Scientist: The target is a bacterial 2Fe-2S iron-sulfur cluster binding domain-containing protein, or one domain of it: MSTLRFKPSGKVLDVPKGTLLIDAIRSAGLPIASACGDELVCAKCGVRVLEGRVTRESPVERDTKRRNRVPPELRLACALRVHNDLIISADYWGSDS

The starting antibody Fv is: VH: QVQLKESGPGLVAPSQSLSITCTVSGFSSILYFDNWVRQPPGKGLEWLGMIKYDGDTYYNSALKSRLSISKDNSKSQVFLKMNSLHTDDTARYYCARLDSEGEMYWGQGTTLTVSS VL: DIQMTQSPASLSASVGETVTITCRASGNIDDDFAWYQQKQGKSPQLLVYYADNLADGVPSRFSGSGSGTQYSLKINSLQPEDFGSYYCQHYDDTPWTFGGGTKLEIK

Where do they meet?

Colleague: Mainly along target residues Arg56 to Arg67, where helical Pro59 and Val60 form a nonpolar patch among charges, and at Ala79 and Arg81. Numbering is sequential along each chain. Binder residues carry VH or VL; the rest are the target's. All complexes here are modelled and all outcomes predicted, not measured.

Scientist: The first step is VH D54P with VH L98G. The aspartate pairs with Arg67, and the leucine rests against Pro59 and Val60. Verdict?

Colleague: Predicted detrimental, so the starting design remains the incumbent, our best so far. No reliable pose emerges. Glycine probably sacrifices nonpolar packing, and proline may distort its loop.

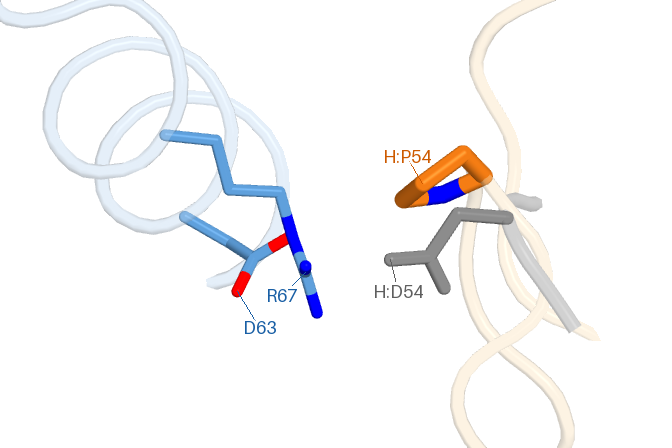
VH D54P overlaid on the earlier pose near Asp63 and Arg67, with the old side chain gray, the new orange and target residues blue. In every panel, a dashed line is a polar contact in that particular model; the text counts only contacts that most of the models share.

Scientist: VH Tyr32 grazes Val60, while VH Tyr53 leans on Val60 and hydrogen-bonds to Thr64. Do VH Y32L and Y53F make a weaker or stronger partner?

Colleague: Weaker, the prediction suggests, with placement uncertain. Losing the hydroxyl that reaches Thr64 could matter, as could losing the ring at VH 32.

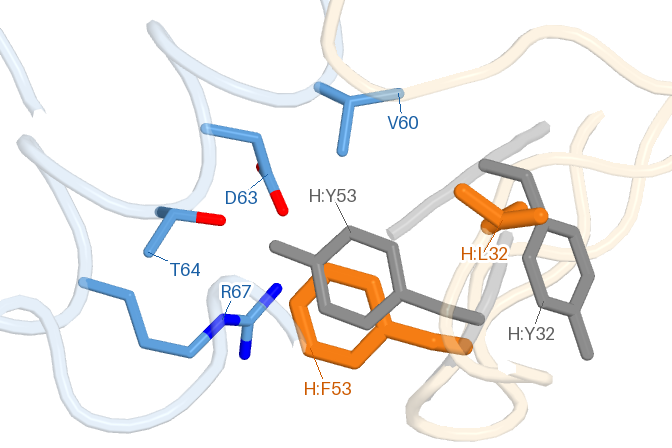
VH Y53F and Y32L with Val60, Asp63, Thr64 and Arg67.

Scientist: VH Ile30 contacts Asp38, and VH Tyr58 has no consistent partner. How does VH I30P plus Y58N compare with the incumbent?

Colleague: It is predicted to outperform it, and both mutations carry forward. The proline only brushes Leu20 and Cys78. VH Tyr53 gains a hydrogen bond to Arg67 as VH Asp56 loses its salt bridge there, and VH Glu101 reaches Thr55. Proline may stiffen the loop usefully, but neither mutation is isolated.

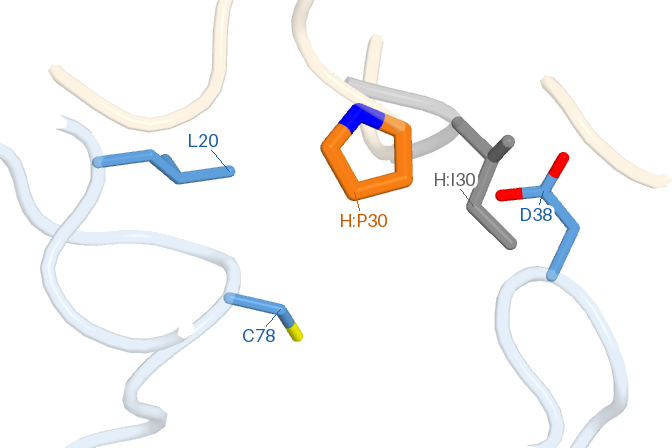
VH I30P near Leu20, Asp38 and Cys78, with the old binder overlaid on the new pose.

Scientist: Say we introduce VH F33L and L98G. Both original residues cover Pro59 and Val60, and the phenylalanine also meets Asp63. Gain, loss or no real change?

Colleague: A large predicted loss, without a trustworthy pose. Shrinking both side chains probably leaves the nonpolar patch poorly covered.

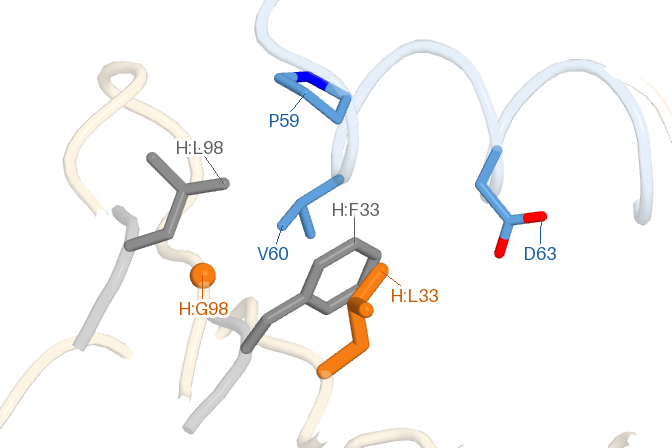
VH F33L and L98G with Pro59, Val60 and Asp63.

Scientist: VH D54S and L98E replace Arg67's salt-bridge partner and that same leucine over Pro59 and Val60. Verdict?

Colleague: Strongly detrimental in the prediction, with no dependable placement. The likely cost is pressing a carboxylate, which prefers water, against nonpolar side chains.

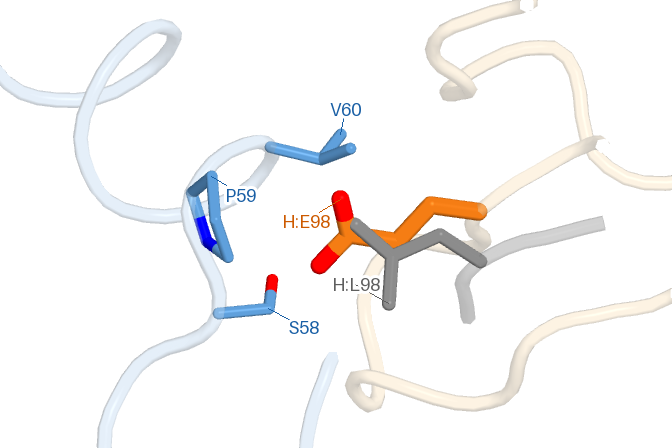
VH L98E with Ser58, Pro59 and Val60.

Scientist: Take VH S100V, VH E103I and VL D52S. VH Ser100 touches Ala79, hydrogen-bonds to its backbone, and uses its own backbone to bond with Ser58. VH Glu103 has no regular contact, and VL Asp52 skims Arg56. Weaker or stronger?

Colleague: Stronger, as modelled, and all three join the incumbent. Valine keeps the Ser58 bond and nestles against Val60, Glu61 and Ala79, while VH Glu101 gains a salt bridge to Arg81. The added packing plausibly outweighs serine's lost hydrogen bond, though the other mutations may contribute.

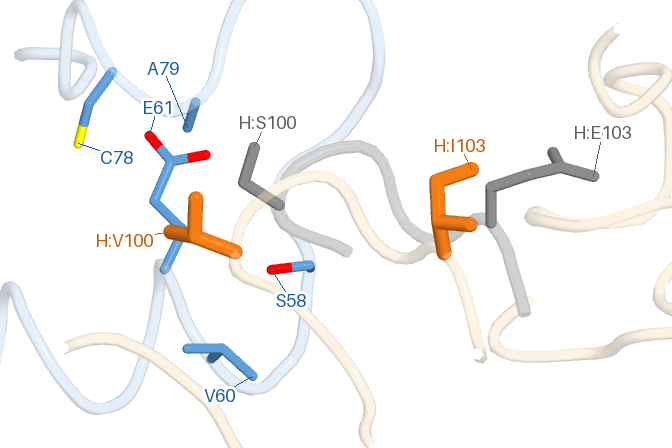
VH S100V and E103I with Ser58, Val60, Glu61 and Ala79.

Scientist: VL Asp31 forms a salt bridge with Arg56, while VL Pro95 has no lasting contact. How does VL D31G plus P95S compare?

Colleague: It closely matches the incumbent in predicted affinity and is not kept. Glycine hardly reaches Arg56, but a new salt bridge between VL Asp93 and Arg66 may compensate.

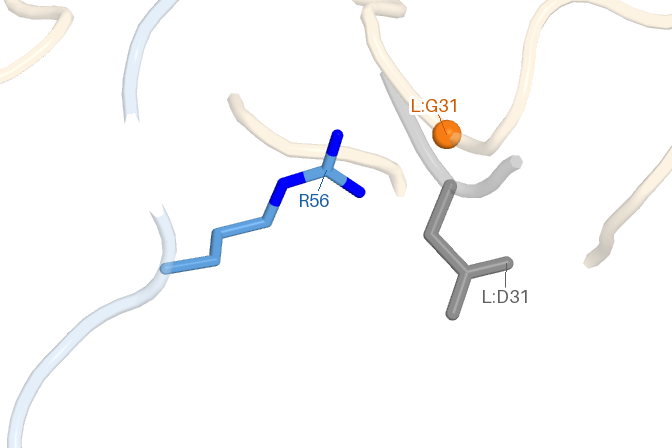
VL D31G beside Arg56.

Scientist: Suppose we make VH Y32T and V100S. The tyrosine grazes Val60, and the valine sits against Val60, Glu61 and Ala79. Gain, loss or neither?

Colleague: A large computed loss. Serine recovers its bond to Ala79 but gives up Val60 and Glu61, and the Arg81 salt bridge disappears. Lost packing probably contributes. Threonine still grazes Val60, so contacts leave its share unexplained.

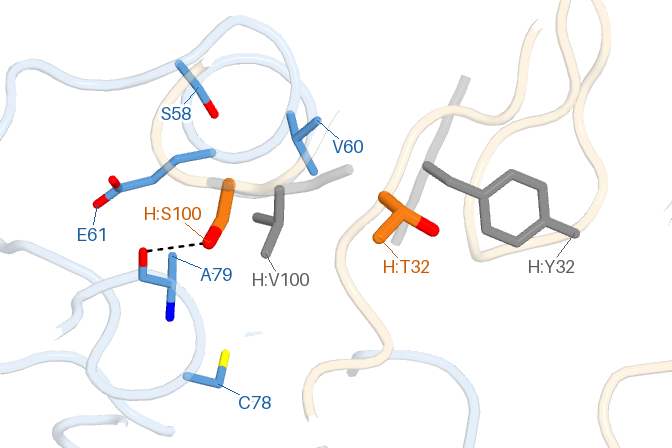
VH V100S and Y32T with Ser58, Val60, Glu61 and Ala79.

Scientist: VH Gly102 lightly touches Ser58, and the VL Asp30 backbone hydrogen-bonds to Arg56. Verdict on VH G102L with VL D30E?

Colleague: Detrimental, by prediction. The new leucine meets Ser58 and Pro59, but VH Leu98 loses Pro59, and the glutamate drops the Arg56 bond. The extra bulk may displace existing packing.

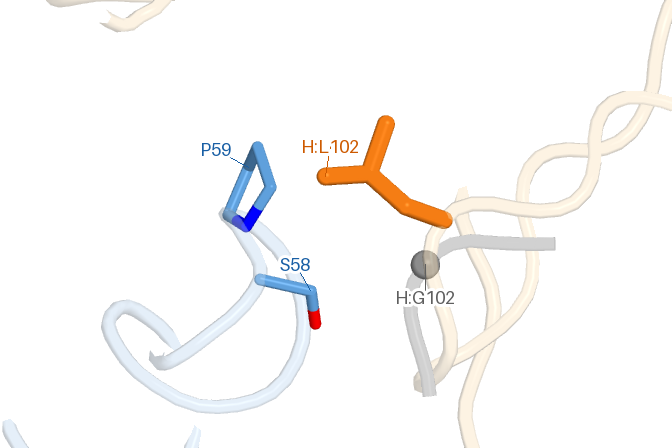
VH G102L with Ser58 and Pro59.

Scientist: Consider VH P30R, F33W and V100S. The proline now brushes Asp38, the phenylalanine covers Pro59, Val60 and Asp63, and the valine meets Val60, Glu61 and Ala79. Weaker or stronger?

Colleague: Weaker, as computed. Arginine skims Leu40, tryptophan keeps phenylalanine's partners, and serine loses Val60 and Glu61. That loss is a plausible cause, so tryptophan's own effect stays unclear.

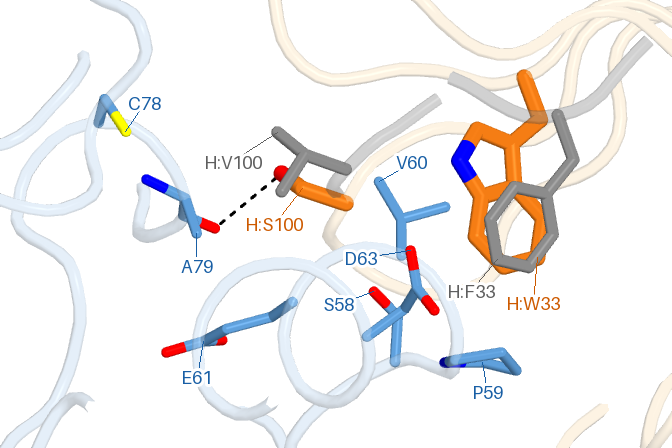
VH V100S and F33W with Pro59, Val60, Glu61, Asp63 and Ala79.

Scientist: VH Y32R, VL D30T and VL Y91I alter residues that respectively graze Val60, bond to Arg56 and lie against Pro59. How does this step compare?

Colleague: Its predicted affinity falls short of the incumbent's. Arginine still grazes Val60 and isoleucine retains Pro59, but threonine lacks the Arg56 bond and VL Trp96 loses Pro59. The VL loops may fit less snugly.

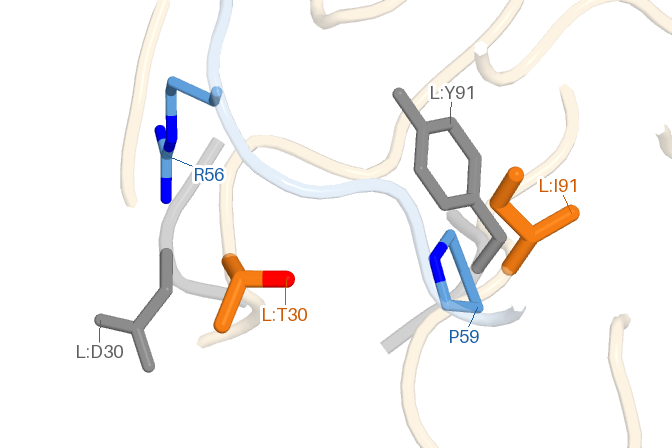
VL Y91I and D30T with Arg56 and Pro59.

Scientist: Say we combine VH Y32S and V100S, replacing the tyrosine at Val60's edge and the valine against Val60, Glu61 and Ala79. Gain, loss or neither?

Colleague: A large predicted loss. VH Ser32 still grazes Val60, while VH Ser100 sheds Val60 and Glu61. Both steps that shrink these two positions fare very poorly, so the tyrosine may support the loop's shape.

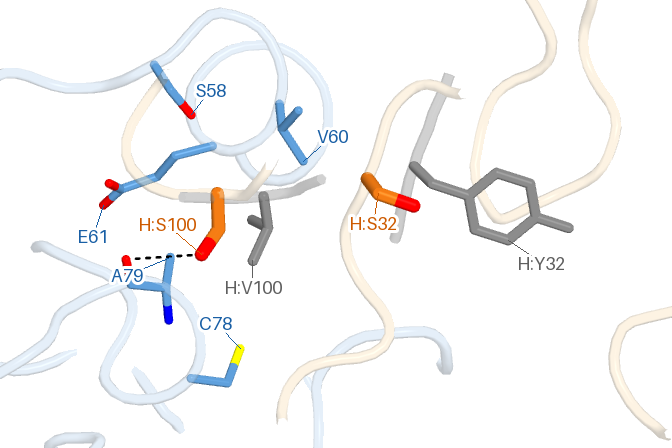
VH V100S and Y32S with Ser58, Val60, Glu61 and Ala79.

Scientist: VH Lys52 pairs with Asp63, VH Glu101 pairs with Arg81, and VH Gly102 skims Ser58. Verdict on VH K52Y, E101Y and G102D?

Colleague: Predicted detrimental. The tyrosines keep some packing and the aspartate pairs with Arg56, but the pose shifts and VH Tyr53 loses its Thr64 bond. The new pairing apparently cannot repay the lost salt bridges and altered fit.

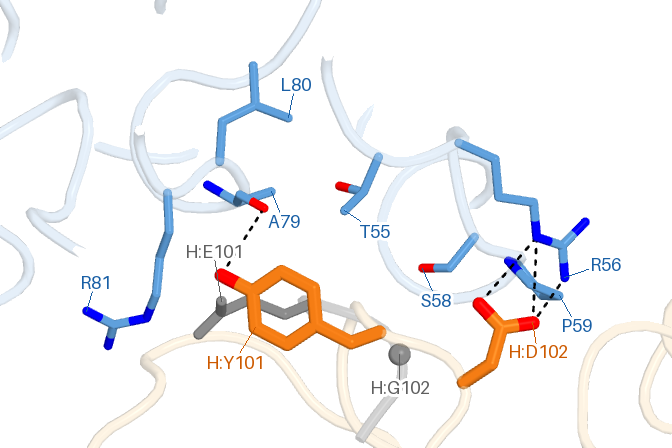
VH E101Y and G102D with Arg56, Ser58, Ala79 and Arg81.

Scientist: VH Val100 contacts Val60, Glu61 and Ala79, VL Phe33 has no stable partner, and VL Asn53 brushes Thr55. Weaker or stronger with VH V100S, VL F33L and VL N53K?

Colleague: Weaker, the modelling suggests. Neither new VL residue engages the target. Serine's reduced packing and the loss of the Arg81 salt bridge are likely reasons.

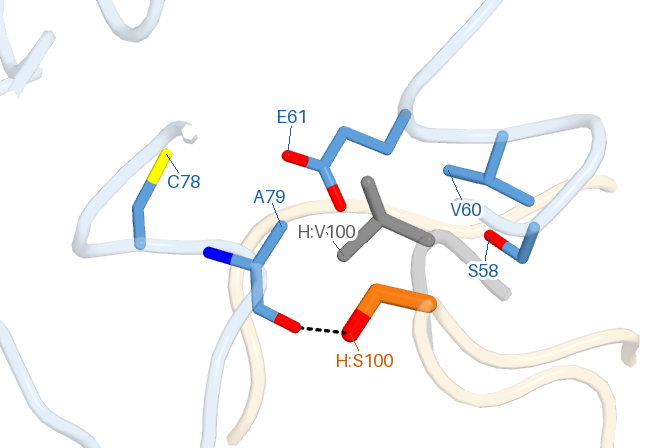
VH V100S with Ser58, Val60, Glu61 and Ala79.

Scientist: VH Leu31 rests on Thr64, and VL Trp96 on Pro59. How does VH L31T with VL W96R compare?

Colleague: It is predicted to trail the incumbent. Threonine keeps Thr64, but arginine scarcely reaches Pro59, and VH Asp54 loses its Arg67 salt bridge. A flexible, charged chain probably covers proline less well than a flat aromatic ring.

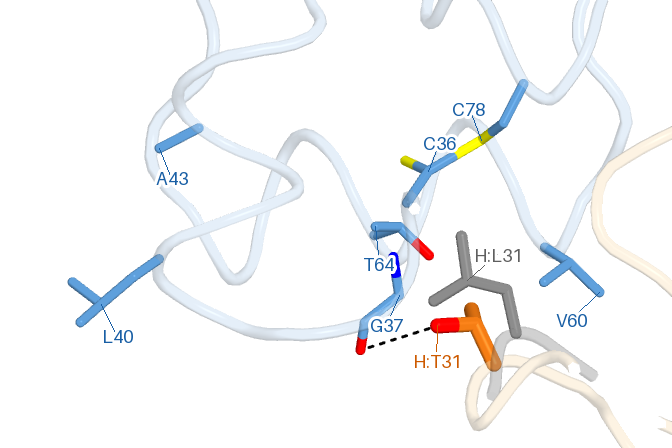
VH L31T with Leu40, Val60, Thr64 and Cys78.

Scientist: Suppose we make VH D54S, at Arg67's salt-bridge partner, and VL F33L, which has no regular target contact. Gain, loss or neither?

Colleague: No real predicted change, so the incumbent stays. Serine touches and hydrogen-bonds to Arg67, apparently an adequate substitute. That points to VH L98E as the main problem in its earlier pairing with VH D54S.

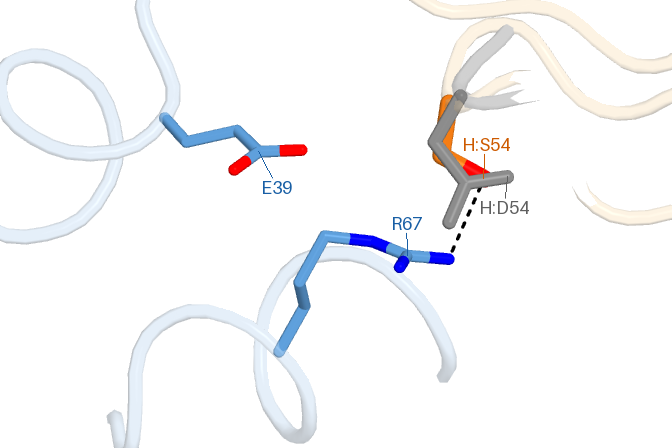
VH D54S with Glu39 and Arg67.

Scientist: VH P30I and V100S replace the proline brushing Asp38 and the valine against Val60, Glu61 and Ala79. Verdict?

Colleague: Detrimental, as computed. Isoleucine reaches Cys36, but serine again loses Val60 and Glu61. Every variant restoring this serine falls behind, which suggests valine matters, although it never changes alone.

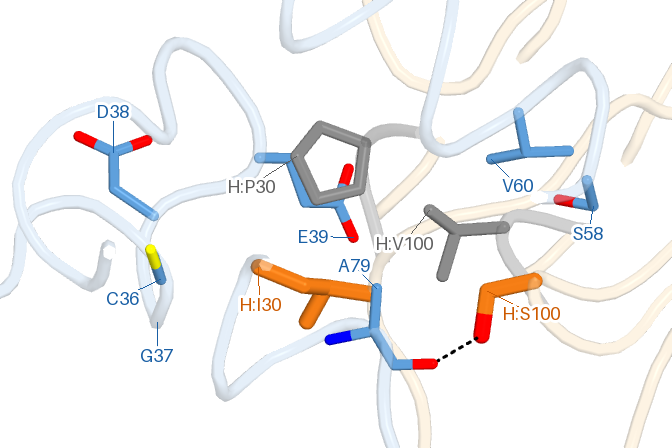
VH V100S and P30I with Cys36, Asp38, Val60 and Ala79.

Scientist: Which design is best overall?

Colleague: The one carrying VH I30P, Y58N, S100V and E103I with VL D52S. Its predicted binding is far better than the starting design's, with moderate confidence in the modelled interface: VH: QVQLKESGPGLVAPSQSLSITCTVSGFSSPLYFDNWVRQPPGKGLEWLGMIKYDGDTNYNSALKSRLSISKDNSKSQVFLKMNSLHTDDTARYYCARLDVEGIMYWGQGTTLTVSS VL: DIQMTQSPASLSASVGETVTITCRASGNIDDDFAWYQQKQGKSPQLLVYYASNLADGVPSRFSGSGSGTQYSLKINSLQPEDFGSYYCQHYDDTPWTFGGGTKLEIK

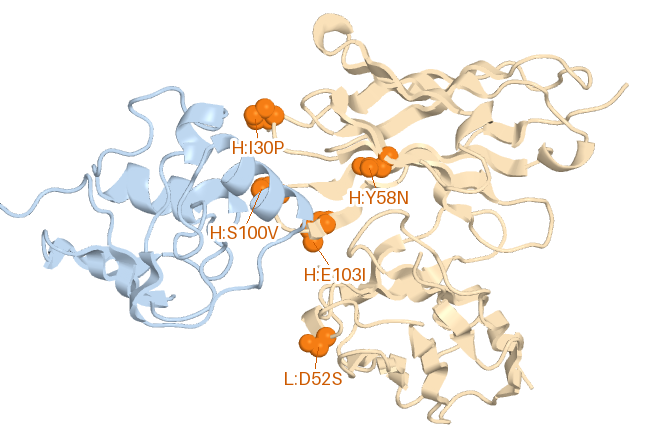
The final complex, with the target pale blue, the binder pale orange and side chains that differ from the start as orange spheres.

Scientist: What does this target want from a binder?

Colleague: The predictions favor a nonpolar centre: VH Phe33 and VH Leu98 over Pro59 and Val60, aromatic VL Tyr91 and VL Trp96 against Pro59, and compact VH Val100 against Val60, Glu61 and Ala79.

Around it they favor complementary charges, with VH Lys52 facing Asp63, VH Glu101 facing Arg81 and VL Asp32 facing Arg62. Hydrogen bonds join VH Tyr53 to Thr64, the VL Asp30 backbone to Arg56, and VL Tyr50 to the backbone from Arg56 to Ser58. VL Asp32 and VL Tyr50 are never varied, so their case rests on contacts alone. Charge looks dispensable at VH 54, where serine serves, and perhaps at VL 31.

The predictions argue against glycine or glutamate at VH 98, serine at VH 100, larger residues at VH 102, arginine at VL 96, and replacing VH Tyr32 despite its slight contact. Because the mutations come in groups, each of these preferences remains an inference.